Computed trials of an antibody Fv against a Kribbella CdiI-type immunity protein

The target was a CdiI immunity protein domain-containing protein from Kribbella, and the sequence used may be one domain of it. The binder was an antibody Fv made of a heavy chain (VH) and a light chain (VL). Residues are numbered sequentially along each chain.

Target sequence: MGPTDVVGEWEDFVESCTEGYLDDIYEFNNDLDIRALIERLLNDRNLARFQQMGWVRAQVSEVDEKYRAILRPEIDRPTRPWWEARLPRLAGAELAEEFRLRYGVEVEVVND

Starting design, VH and VL: VH: EVQLVESGGGLVQPGGSLRLSCAASGYIYSVTTTNWVRQAPGKGLEWMGWIVDFLGIKIYADSVKGRFTFSLDTSKSTAYLQMNSLRAEDTAVYYCARHDYLTEEEYWGQGTLVTVSS VL: DIQMTQSPSSLSASVGDRVTITCKASQNIDSYLAWYQQKPGKAPKALIYSASNLQSGVPYRFSGSGSGTDFTLTISSLQPEDFATYYCQQSYDASYTFGQGTKVEIK

Modelled complex:
Amino acid sequence: MGPTDVVGEWEDFVESCTEGYLDDIYEFNNDLDIRALIERLLNDRNLARFQQMGWVRAQVSEVDEKYRAILRPEIDRPTRPWWEARLPRLAGAELAEEFRLRYGVEVEVVND
Amino acid sequence: EVQLVESGGGLVQPGGSLRLSCAASGYIYSVTTTNWVRQAPGKGLEWMGWIVDFLGIKIYADSVKGRFTFSLDTSKSTAYLQMNSLRAEDTAVYYCARHDYLTEEEYWGQGTLVTVSS
Amino acid sequence: DIQMTQSPSSLSASVGDRVTITCKASQNIDSYLAWYQQKPGKAPKALIYSASNLQSGVPYRFSGSGSGTDFTLTISSLQPEDFATYYCQQSYDASYTFGQGTKVEIK
């Protein structure tokens, strides 16, 4: 049994951020909700007894490592989970403008 | 709004087979679990098992293990319950219930009656 | 399987009364207990998850408490629409079980 589709969605999001996420802030935050969903699954006791969840955790950890590597340090002090507390260092023009307007943070713009 | 609709119930003779469907209307995210619960007339609720949809794991209650089989068709958002070797004591209203991990909501169908008698 | 025993099996109460239903597990189930309400001819409705957390849309007069083996559902001020049968359910092991139910009748 391979990883669930939800881990693949998280991996696809992280890959997009590595190249510079091109959609708007609402799509960006919607994609981040996938990681919050993953956290709930990983912490669910009823699921934890299944060996498949160990494989899910290992795969998520690998993708998380890739995302952490592209997050800009000291973007904001978090009261939120780590994946919501920092912003990727690259973004398309629309998202980058939203980061500036909403968080007061400049990131590198890749294209429009 | 998500709604679950069970179907496929009816009258069947002992030893017979029947297939129940539990179809979702509206969008259900792919990260769900599906429970089957039955209730004999005038009796309490009996859990029959569950499917961890996104892992493909199926757990059956001892009372139905070996006779009942769960399956999913994710493309149609439909769960199936195949019942074989039916006995009079399987007479009940059969419910499906689905828990959506994205929304934390639990949805129940209205049930479908299965009557096993000669 | 984990046996879930509810008390009482039935009760009658007046509108405005405080009603308490108990559920006892045959072994420690930590807080992996849910409460359901079922009205005649209807599907069950989830009220409480994880022993004490109120489901969305459930009136605040419902509350749950307990951990380990002894659990309580309380209705602080009984209303006419609370006429129903109430079930506890453990989700501690992979084979879930329901209690036998408690029928609440309104005088």

All structures here were modelled, and whether a variant bound better or worse was likewise computed from those models, not measured.

The site was mostly helical. Target Val6, Leu37, Leu41, Leu47, Met53 and Val56 offered apolar surface, Arg40, Arg45 and Arg49 supplied positive charge, and Phe50 lay in a loop. In the starting model, VH Val31, Val52, Phe54 and Leu102 covered the leucines, Leu55 met Gln52 and Met53, and Ile57 met Phe50 and Gln52. VH Trp50 also touched Phe50. VH Tyr101 touched Leu41, Asp44 and Leu47, hydrogen-bonded to Asp44, and made a backbone hydrogen bond to Arg40. VH Glu104 formed a salt bridge with Arg40. VL contributed Tyr32 against Arg45 and a backbone hydrogen bond from Tyr92 to Arg49.

The first variant carried D53N + K58T + Y101I, all in VH. Its predicted effect on binding was unfavorable, so the starting design was kept. Asp53 and Lys58, in CDR-H2, had no lasting contact with the target, whereas Tyr101, in CDR-H3, was heavily engaged. The variant's placement was too uncertain for its new contacts to be read. Isoleucine cannot replace the tyrosine side chain's hydrogen bond to Asp44, a possible cost, but the three edits were not separated.

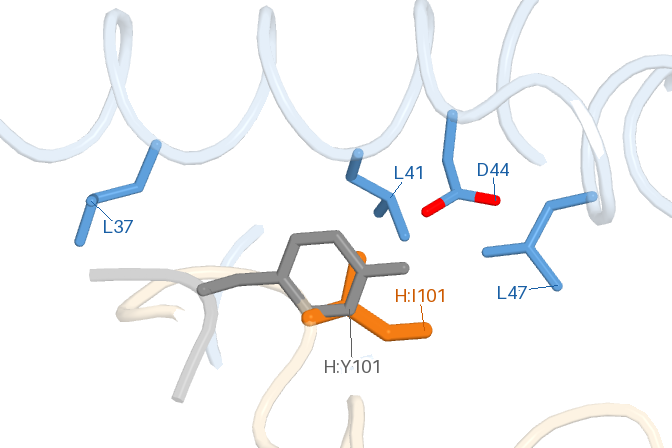
Close-up of Y101I in VH, with the old side chain in gray, the new one in orange, and target residues Leu37, Leu41, Asp44 and Leu47 in blue. The close-ups each come from a single predicted structure, whose polar contacts are dashed; the description keeps to bonds found in a majority of the models.

The next variant combined L55F + Y101L in VH with S91G in VL. The model suggested that these edits left affinity for the target far lower than before, and the starting design stayed in place. Leu55 had covered Gln52 and Met53, Tyr101 had bridged Leu41, Asp44 and Leu47, and Ser91, in CDR-L3, had only grazed Asn46 and Arg49. No dependable pose emerged. Leucine at 101 is apolar and also lacks a side-chain partner for Asp44, which may have contributed.

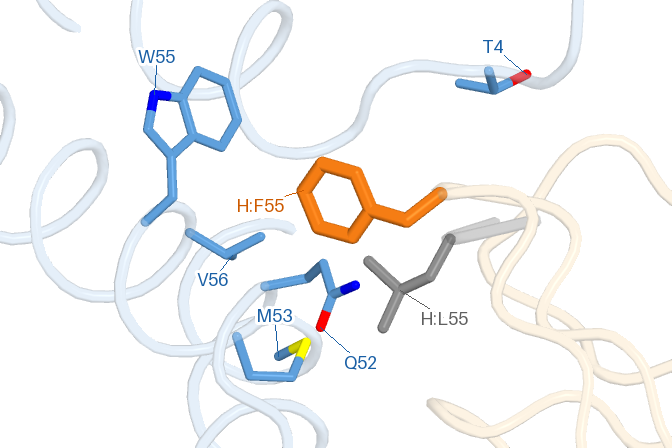
Close-up of L55F in VH with target residues Thr4, Gln52, Met53, Trp55 and Val56.

V52Y + F54T + I57D then changed three CDR-H2 positions in VH. In this model, the edits appeared to leave the binder much worse at binding the target, and they were not carried forward. Val52 had rested on Leu47, Phe54 on Leu41 and Leu47, and Ile57 on Phe50 and Gln52. The replacement contacts could not be trusted. Threonine offers less apolar surface than phenylalanine, and aspartate places a charge where an apolar side chain had met Phe50; either could plausibly have hurt.

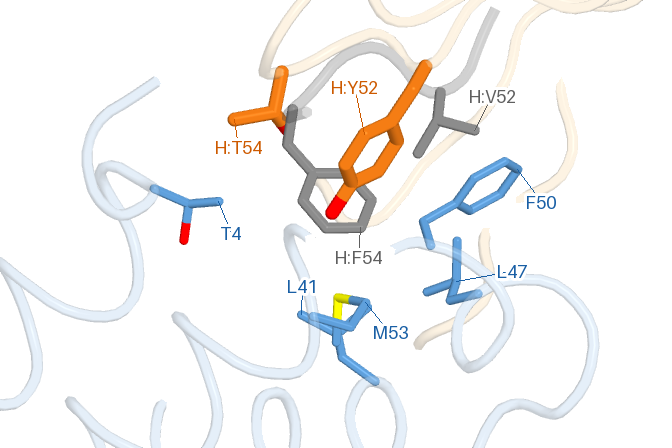
Close-up of F54T and V52Y in VH, with the variant laid onto the earlier design's pose, near target residues Thr4, Leu41, Leu47, Phe50 and Met53.

F54H + L102E in VH joined Y32W in VL. Introducing them into the binder was predicted to decrease its affinity for the target sharply, so the starting design remained the best design so far. Phe54 had covered Leu41 and Leu47. Leu102, in CDR-H3, had rested on Leu37 while its backbone bonded to Arg40, and VL Tyr32, in CDR-L1, had lain against Arg45. The new arrangement was unresolved. A charged glutamate is a poor match for Leu37, though the blame cannot be assigned to it alone.

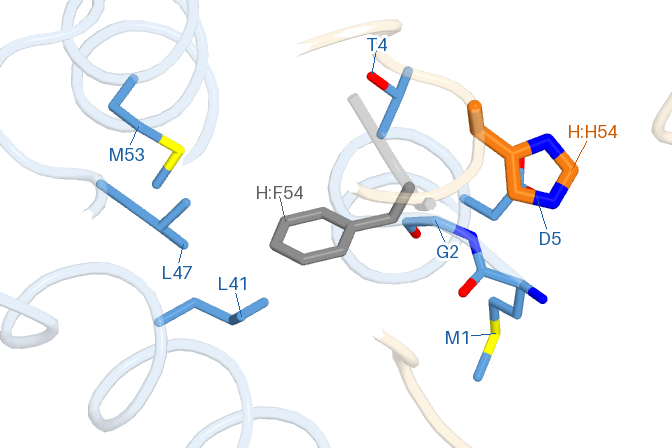
Close-up of F54H in VH with target residues Met1, Gly2, Thr4, Asp5, Leu41, Leu47 and Met53.

Another VH variant carried V31Q + F54D + Y101S. Grafting these edits onto the best design so far was predicted to loosen its grip on the target severely, and the design was left unchanged. Val31, in CDR-H1, had touched Val6, Leu37 and Leu41, beside the patch covered by Phe54. Both gave way to polar or charged side chains, while serine shortened the reach of residue 101. With no reliable pose, the likeliest reading is a loss of apolar contact.

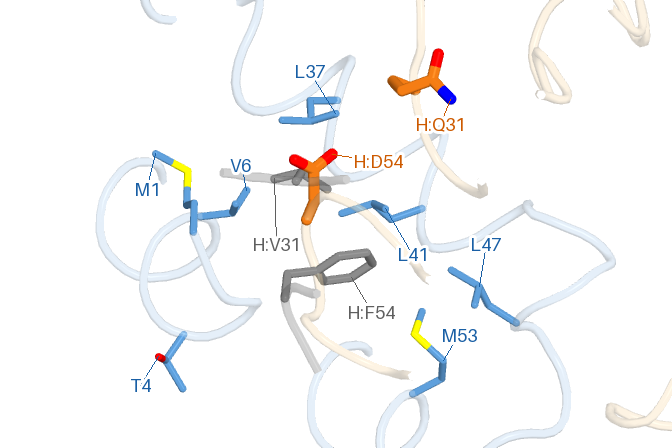
Close-up of F54D and V31Q in VH with target residues Met1, Thr4, Val6, Leu37, Leu41, Leu47 and Met53.

Y29P in VH was then tried with S91L + D93W in VL. The predicted effect on binding was unfavorable, and the starting design was retained. Tyr29 had hydrogen-bonded to Glu9; Pro29 had no lasting contact. Leu91 only brushed Asn46, while Trp93 lay across Arg45, Asn46 and Arg49, where Asp93 had merely grazed Arg49. The pose moved: Tyr101 gained Leu37 and Arg40 but lost Asp44 and Leu47, and Trp50 lost Phe50. The added tryptophan contacts evidently did not compensate for the whole change.

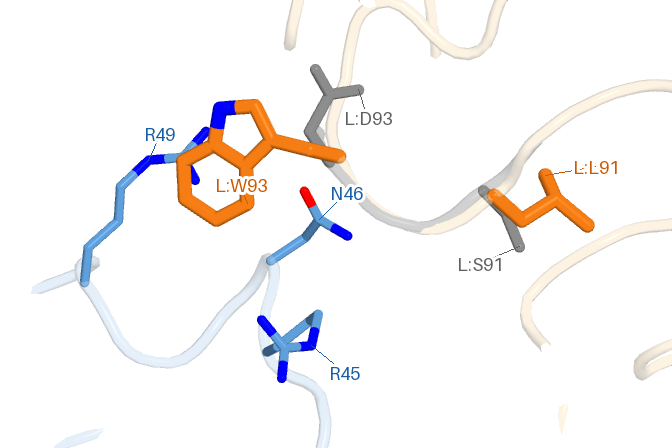
Close-up of D93W and S91L in VL, with the old binder laid onto the new pose, near target residues Arg45, Asn46 and Arg49.

G56L + K58T in VH came with S95P in VL. The model suggested that this combination left affinity for the target higher than before, and all three edits were carried forward. None of the altered residues, in CDR-H2 and CDR-L3, had a lasting target contact before or after. The gains lay elsewhere in VL: Ser91 made a backbone hydrogen bond to Asn46, Asp93 formed a salt bridge with Arg45, and Tyr96 covered Asn46. Trp50 lost Phe50, and Tyr92 lost its backbone bond to Arg49. The contacts do not show which edit mattered.

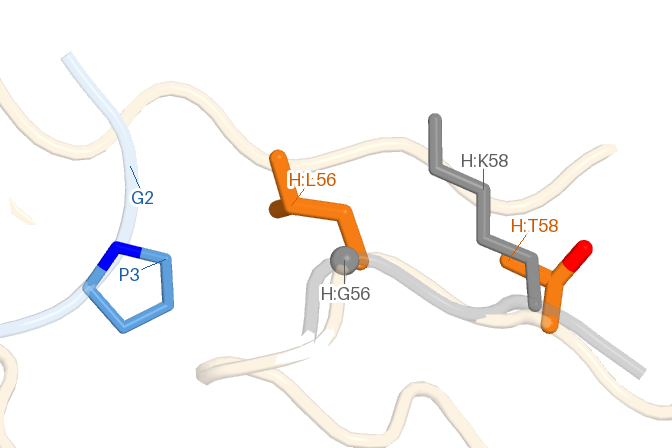
Close-up of G56L and K58T in VH with target residues Gly2 and Pro3.

S30L + I57L in VH were paired with Y96W in VL. In this model, the edits appeared to leave the binder no better or worse at binding the target, and they were not adopted. Leu30 reached Met1, Leu57 kept Phe50 but gave up Gln52, and Trp96 stayed against Asn46 without tyrosine's hydrogen bond. Trp50 gained Leu47 and Phe50, and Val52 gained Phe50, while Val31 lost Val6. The gains and losses may simply have balanced.

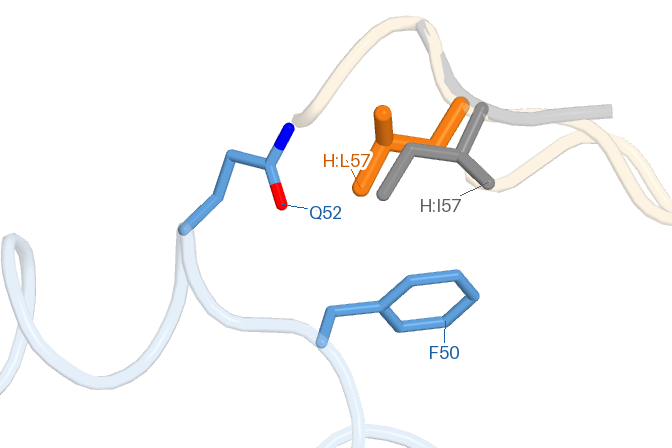
Close-up of I57L in VH with target residues Phe50 and Gln52.

Y101N + L102R in VH and Y32R in VL formed the next variant. Introducing them into the binder was predicted to decrease its affinity for the target greatly, so the best design so far stood. Tyr101 and Leu102 had both engaged Leu37 or Leu41 and the Arg40 region, and Tyr32 had faced Arg45. The pose was not dependable. Placing new arginines near target Arg40 and Arg45 probably invited repulsion between like charges.

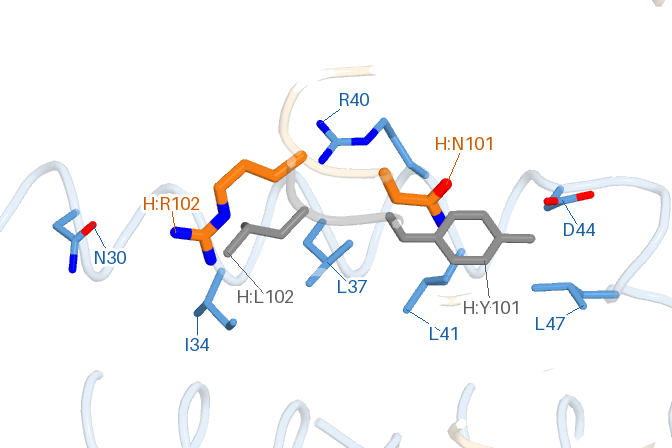
Close-up of Y101N and L102R in VH with target residues Asn30, Ile34, Leu37, Arg40, Leu41, Asp44 and Leu47.

I59P + Y101D in VH and S91A in VL were tested together. Grafting them onto the best design so far was predicted to loosen its grip on the target severely, and none was kept. Ile59, in CDR-H2, had rested on Phe50, Tyr101 had bonded to Asp44, and Ser91 had used its backbone to reach Asn46. No trustworthy new contacts were available. Aspartate at 101 would bring a negative charge toward target Asp44, a plausible penalty.

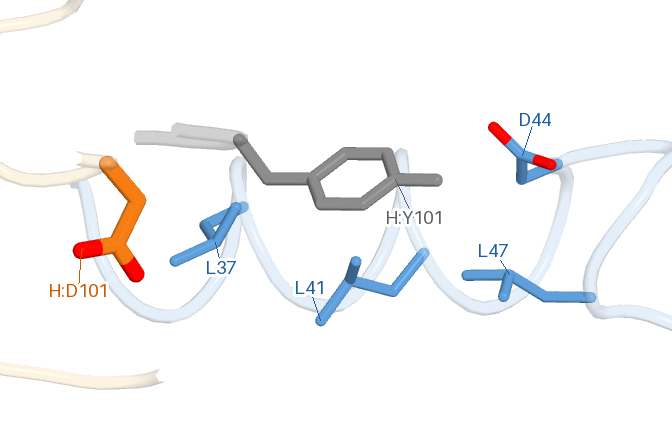
Close-up of Y101D in VH, with the variant laid onto the earlier design's pose, near target residues Leu37, Leu41, Asp44 and Leu47.

S30M + L55S in VH accompanied Y96N in VL. The predicted effect on binding was unfavorable, and the design was not updated. Met30 gained Leu37, but Ser55 lost Gln52 and Met53, and Asn96 only skimmed Asn46, where Tyr96 had made both close contact and a hydrogen bond. In a shifted pose, Phe54 gained Val6, Met53 and Val56 but lost Leu47; Val52 also lost Leu47, and Val31 lost Val6. The smaller side chains at VH 55 and VL 96 probably cost contact area.

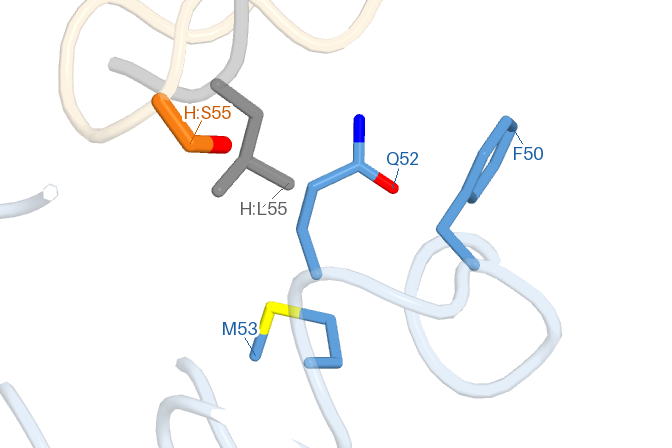
Close-up of L55S in VH with target residues Phe50, Gln52 and Met53.

V52R + D53Y in VH were combined with Y92Q in VL. The model suggested that the edits left affinity for the target far lower than before, and they were discarded. Val52 had covered Leu47, Asp53 had lacked a lasting contact, and Tyr92, in CDR-L3, had lain on Arg45 with a backbone hydrogen bond to it. The new pose was unclear. Arginine is a poor chemical match for Leu47, and glutamine lacks tyrosine's aromatic ring.

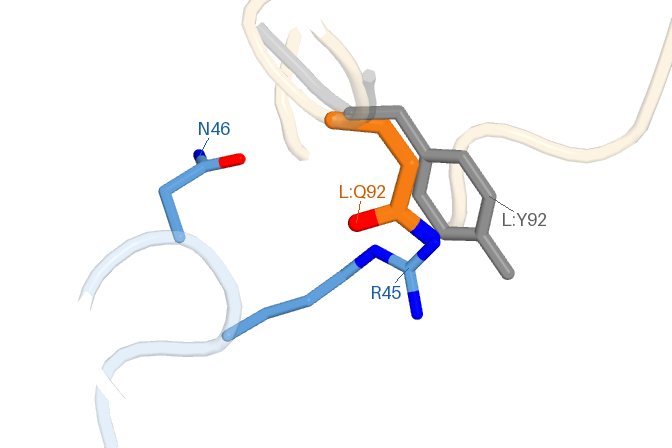
Close-up of Y92Q in VL, with the variant laid onto the earlier design's pose, near target residues Arg45 and Asn46.

F54V + E104Q in VH were tried with D93Y in VL. In this model, the edits appeared to leave the binder worse at binding the target, so the best design so far was unchanged. Val54 exchanged Leu41 and Leu47 for Val6. Gln104 only grazed Arg40, and Tyr93 touched Arg45 without the salt bridges Asp93 had made to Arg45 and Arg49. Trp50 and Ile57 gained Leu47, and Leu102 gained Asp33, but Val31 lost Val6, Trp50 lost Asn46 and Val52 lost Leu47. Losing two acidic partners for the arginines is a likely contributor.

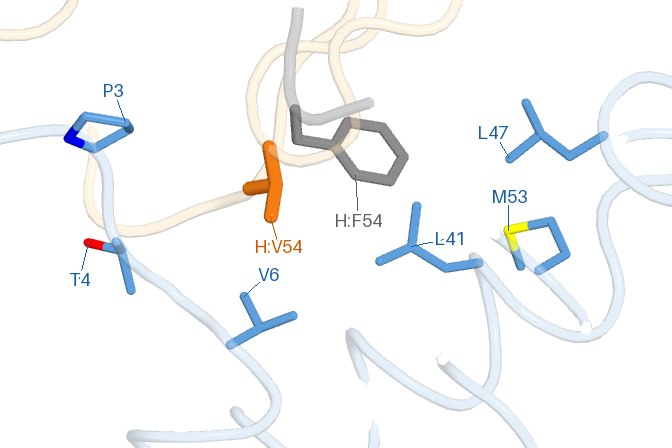
Close-up of F54V in VH with target residues Pro3, Thr4, Val6, Leu41, Leu47 and Met53.

F54R in VH was joined by Y92F + D93P in VL. Introducing these edits was predicted to leave the binder's affinity for the target about unchanged, and they were not carried forward. Arg54 left Leu41 and Leu47 but touched Val6 and formed a salt bridge with Glu9. Phe92 covered Arg45 and Asn46 without the earlier backbone bond, while Pro93 lost both salt bridges. The pose shifted, with Trp50 and Ile57 gaining Leu47, Leu55 gaining Leu41, and Val31 losing Val6 and Leu41. The new charge pair may have offset those lost.

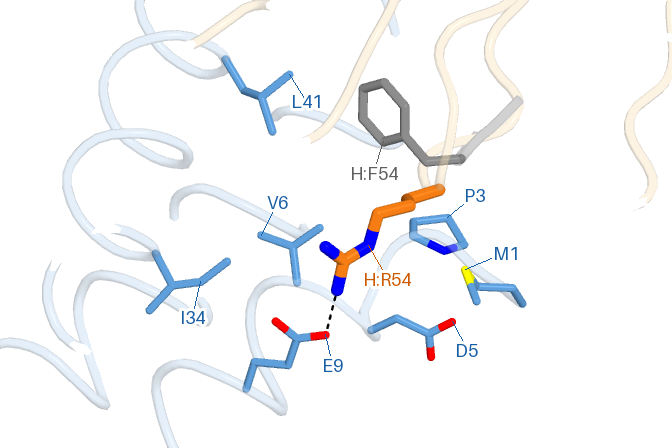
Close-up of F54R in VH with target residues Met1, Pro3, Asp5, Val6, Glu9, Ile34 and Leu41.

V52L + I57L + Y101I came together in VH. Grafting them onto the best design so far was predicted to improve its grip on the target, and all three were carried forward. Leu52 covered Leu41 as well as Leu47, and Leu57 kept Phe50 while losing Gln52. Ile101 gave up Leu41, Asp44 and Leu47 but gained Leu37 and kept its backbone bond to Arg40. In the shifted pose, Phe54 gained Val6 and Val56 and Trp50 gained Leu47, while Val31 lost Val6 and Leu41 and Trp50 lost Asn46. Better apolar matching is a reasonable inference, though no single edit was isolated.

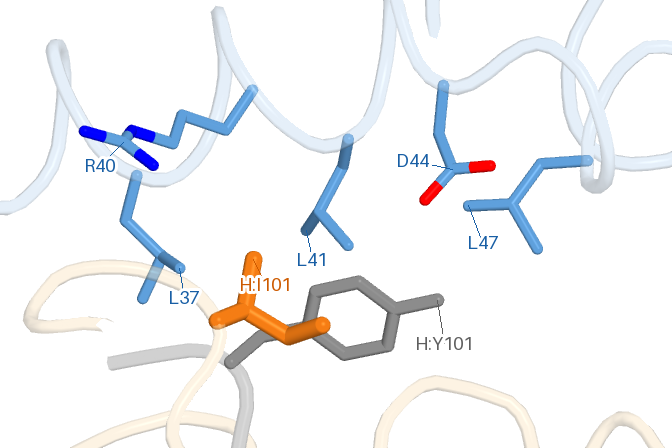
Close-up of Y101I in VH with target residues Leu37, Arg40, Leu41, Asp44 and Leu47.

S30L + L102T in VH were added with Y96W in VL. The predicted effect on binding was unfavorable, and the best design so far was kept. Leu30 covered Leu37 and made a backbone hydrogen bond to Thr4, and Trp96 preserved both contact and hydrogen bonding with Asn46. Thr102, however, retained only the backbone bond to Arg40, losing Asp33, Ala36 and Leu37. Leu52 also lost Leu41, and Ile101 lost Leu37. Threonine's smaller apolar surface is a probable weakness.

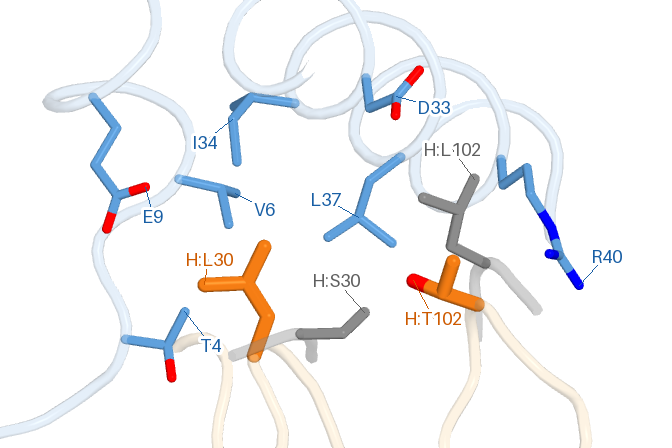
Close-up of L102T and S30L in VH with target residues Thr4, Val6, Glu9, Asp33, Ile34, Leu37 and Arg40.

I28L + T32F + L102T, all in VH, followed. The model suggested that they left affinity for the target lower than before, and the design was not changed. Residues 28 and 32, in CDR-H1, had no lasting target contact in either version. Thr102 again kept the backbone bond to Arg40 but lost the surface formed by Asp33, Ala36 and Leu37, and Leu52 again lost Leu41. Trp50 gained Phe50, and VL Ser91 gained a backbone bond to Asn46. The lost leucine contacts offer the plainest explanation.

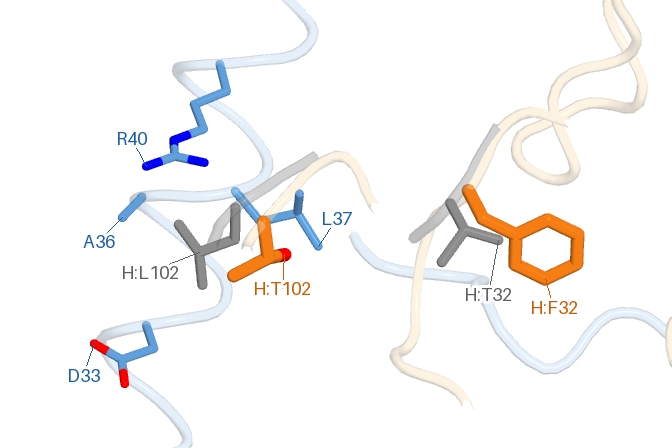
Close-up of L102T and T32F in VH with target residues Asp33, Ala36, Leu37 and Arg40.

D53N + L102T in VH were tested with S91Y in VL. In this model, the edits appeared to leave the binder worse at binding the target, and none was retained. Asn53 made firmer contact with Thr4, Tyr91 gained a backbone hydrogen bond to Asn46, and Leu57 gained Gln52. Against these, Thr102 lost Asp33, Ala36 and Leu37, Leu52 lost Leu41, and Ile101 lost Leu37. The shrunken apolar contact around Leu37 may have outweighed the gains.

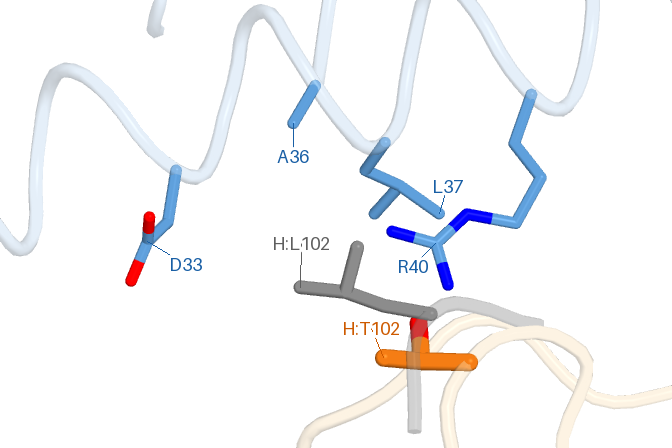
Close-up of L102T in VH with target residues Asp33, Ala36, Leu37 and Arg40.

The best design overall therefore carried V52L + G56L + I57L + K58T + Y101I in VH and S95P in VL. It was predicted to bind far better than the starting design, with moderate confidence in its modelled interface.

Final design, VH and VL: VH: EVQLVESGGGLVQPGGSLRLSCAASGYIYSVTTTNWVRQAPGKGLEWMGWILDFLLLTIYADSVKGRFTFSLDTSKSTAYLQMNSLRAEDTAVYYCARHDILTEEEYWGQGTLVTVSS VL: DIQMTQSPSSLSASVGDRVTITCKASQNIDSYLAWYQQKPGKAPKALIYSASNLQSGVPYRFSGSGSGTDFTLTISSLQPEDFATYYCQQSYDAPYTFGQGTKVEIK

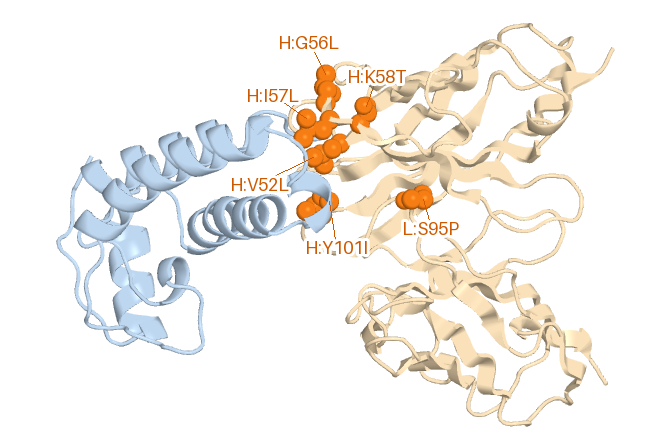
The whole final complex, with the target in pale blue, the binder in pale orange, and the side chains that differ from the start shown as orange spheres.

Taken together, the predictions favor a binder that sets an apolar VH surface against the target's helices and uses acidic and polar groups around its arginines. At VH 52, leucine belonged to a favorable combination and covered Leu41 and Leu47, while tyrosine and arginine appeared only in strongly unfavorable ones. At VH 57, leucine was compatible with neutral and improved variants; aspartate occurred in a poor one. Phenylalanine at VH 54 served the patch of Val6, Leu41, Met53 and Val56. Threonine, histidine, aspartate and valine there accompanied losses, but arginine was tolerated alongside a new salt bridge to Glu9, so the position is not strictly apolar.

In CDR-H3, leucine at VH 102 is the best-supported choice. Threonine accompanied a predicted loss in three different combinations, and glutamate and arginine accompanied larger ones. Residue 101 depended on its surroundings: isoleucine was present in both an unfavorable and a favorable variant, whereas leucine, serine, asparagine and aspartate appeared only in strongly unfavorable ones. Glutamate at VH 104 is worth keeping for Arg40, since its one replacement, glutamine, came with a loss.

On VL, aspartate at 93 suits Arg45, although proline there was tolerated in one combination. An aromatic residue at 92 fits beside Arg45, and tyrosine at 96 pairs well with Asn46; tryptophan at 96 gave mixed results. The predictions advise against adding positive charge near the target's arginines, placing negative charge near Asp44, or trimming the apolar side chains that meet Leu37, Leu41 and Leu47. Because every variant changed three residues at once, these remain preferences to test, not established rules.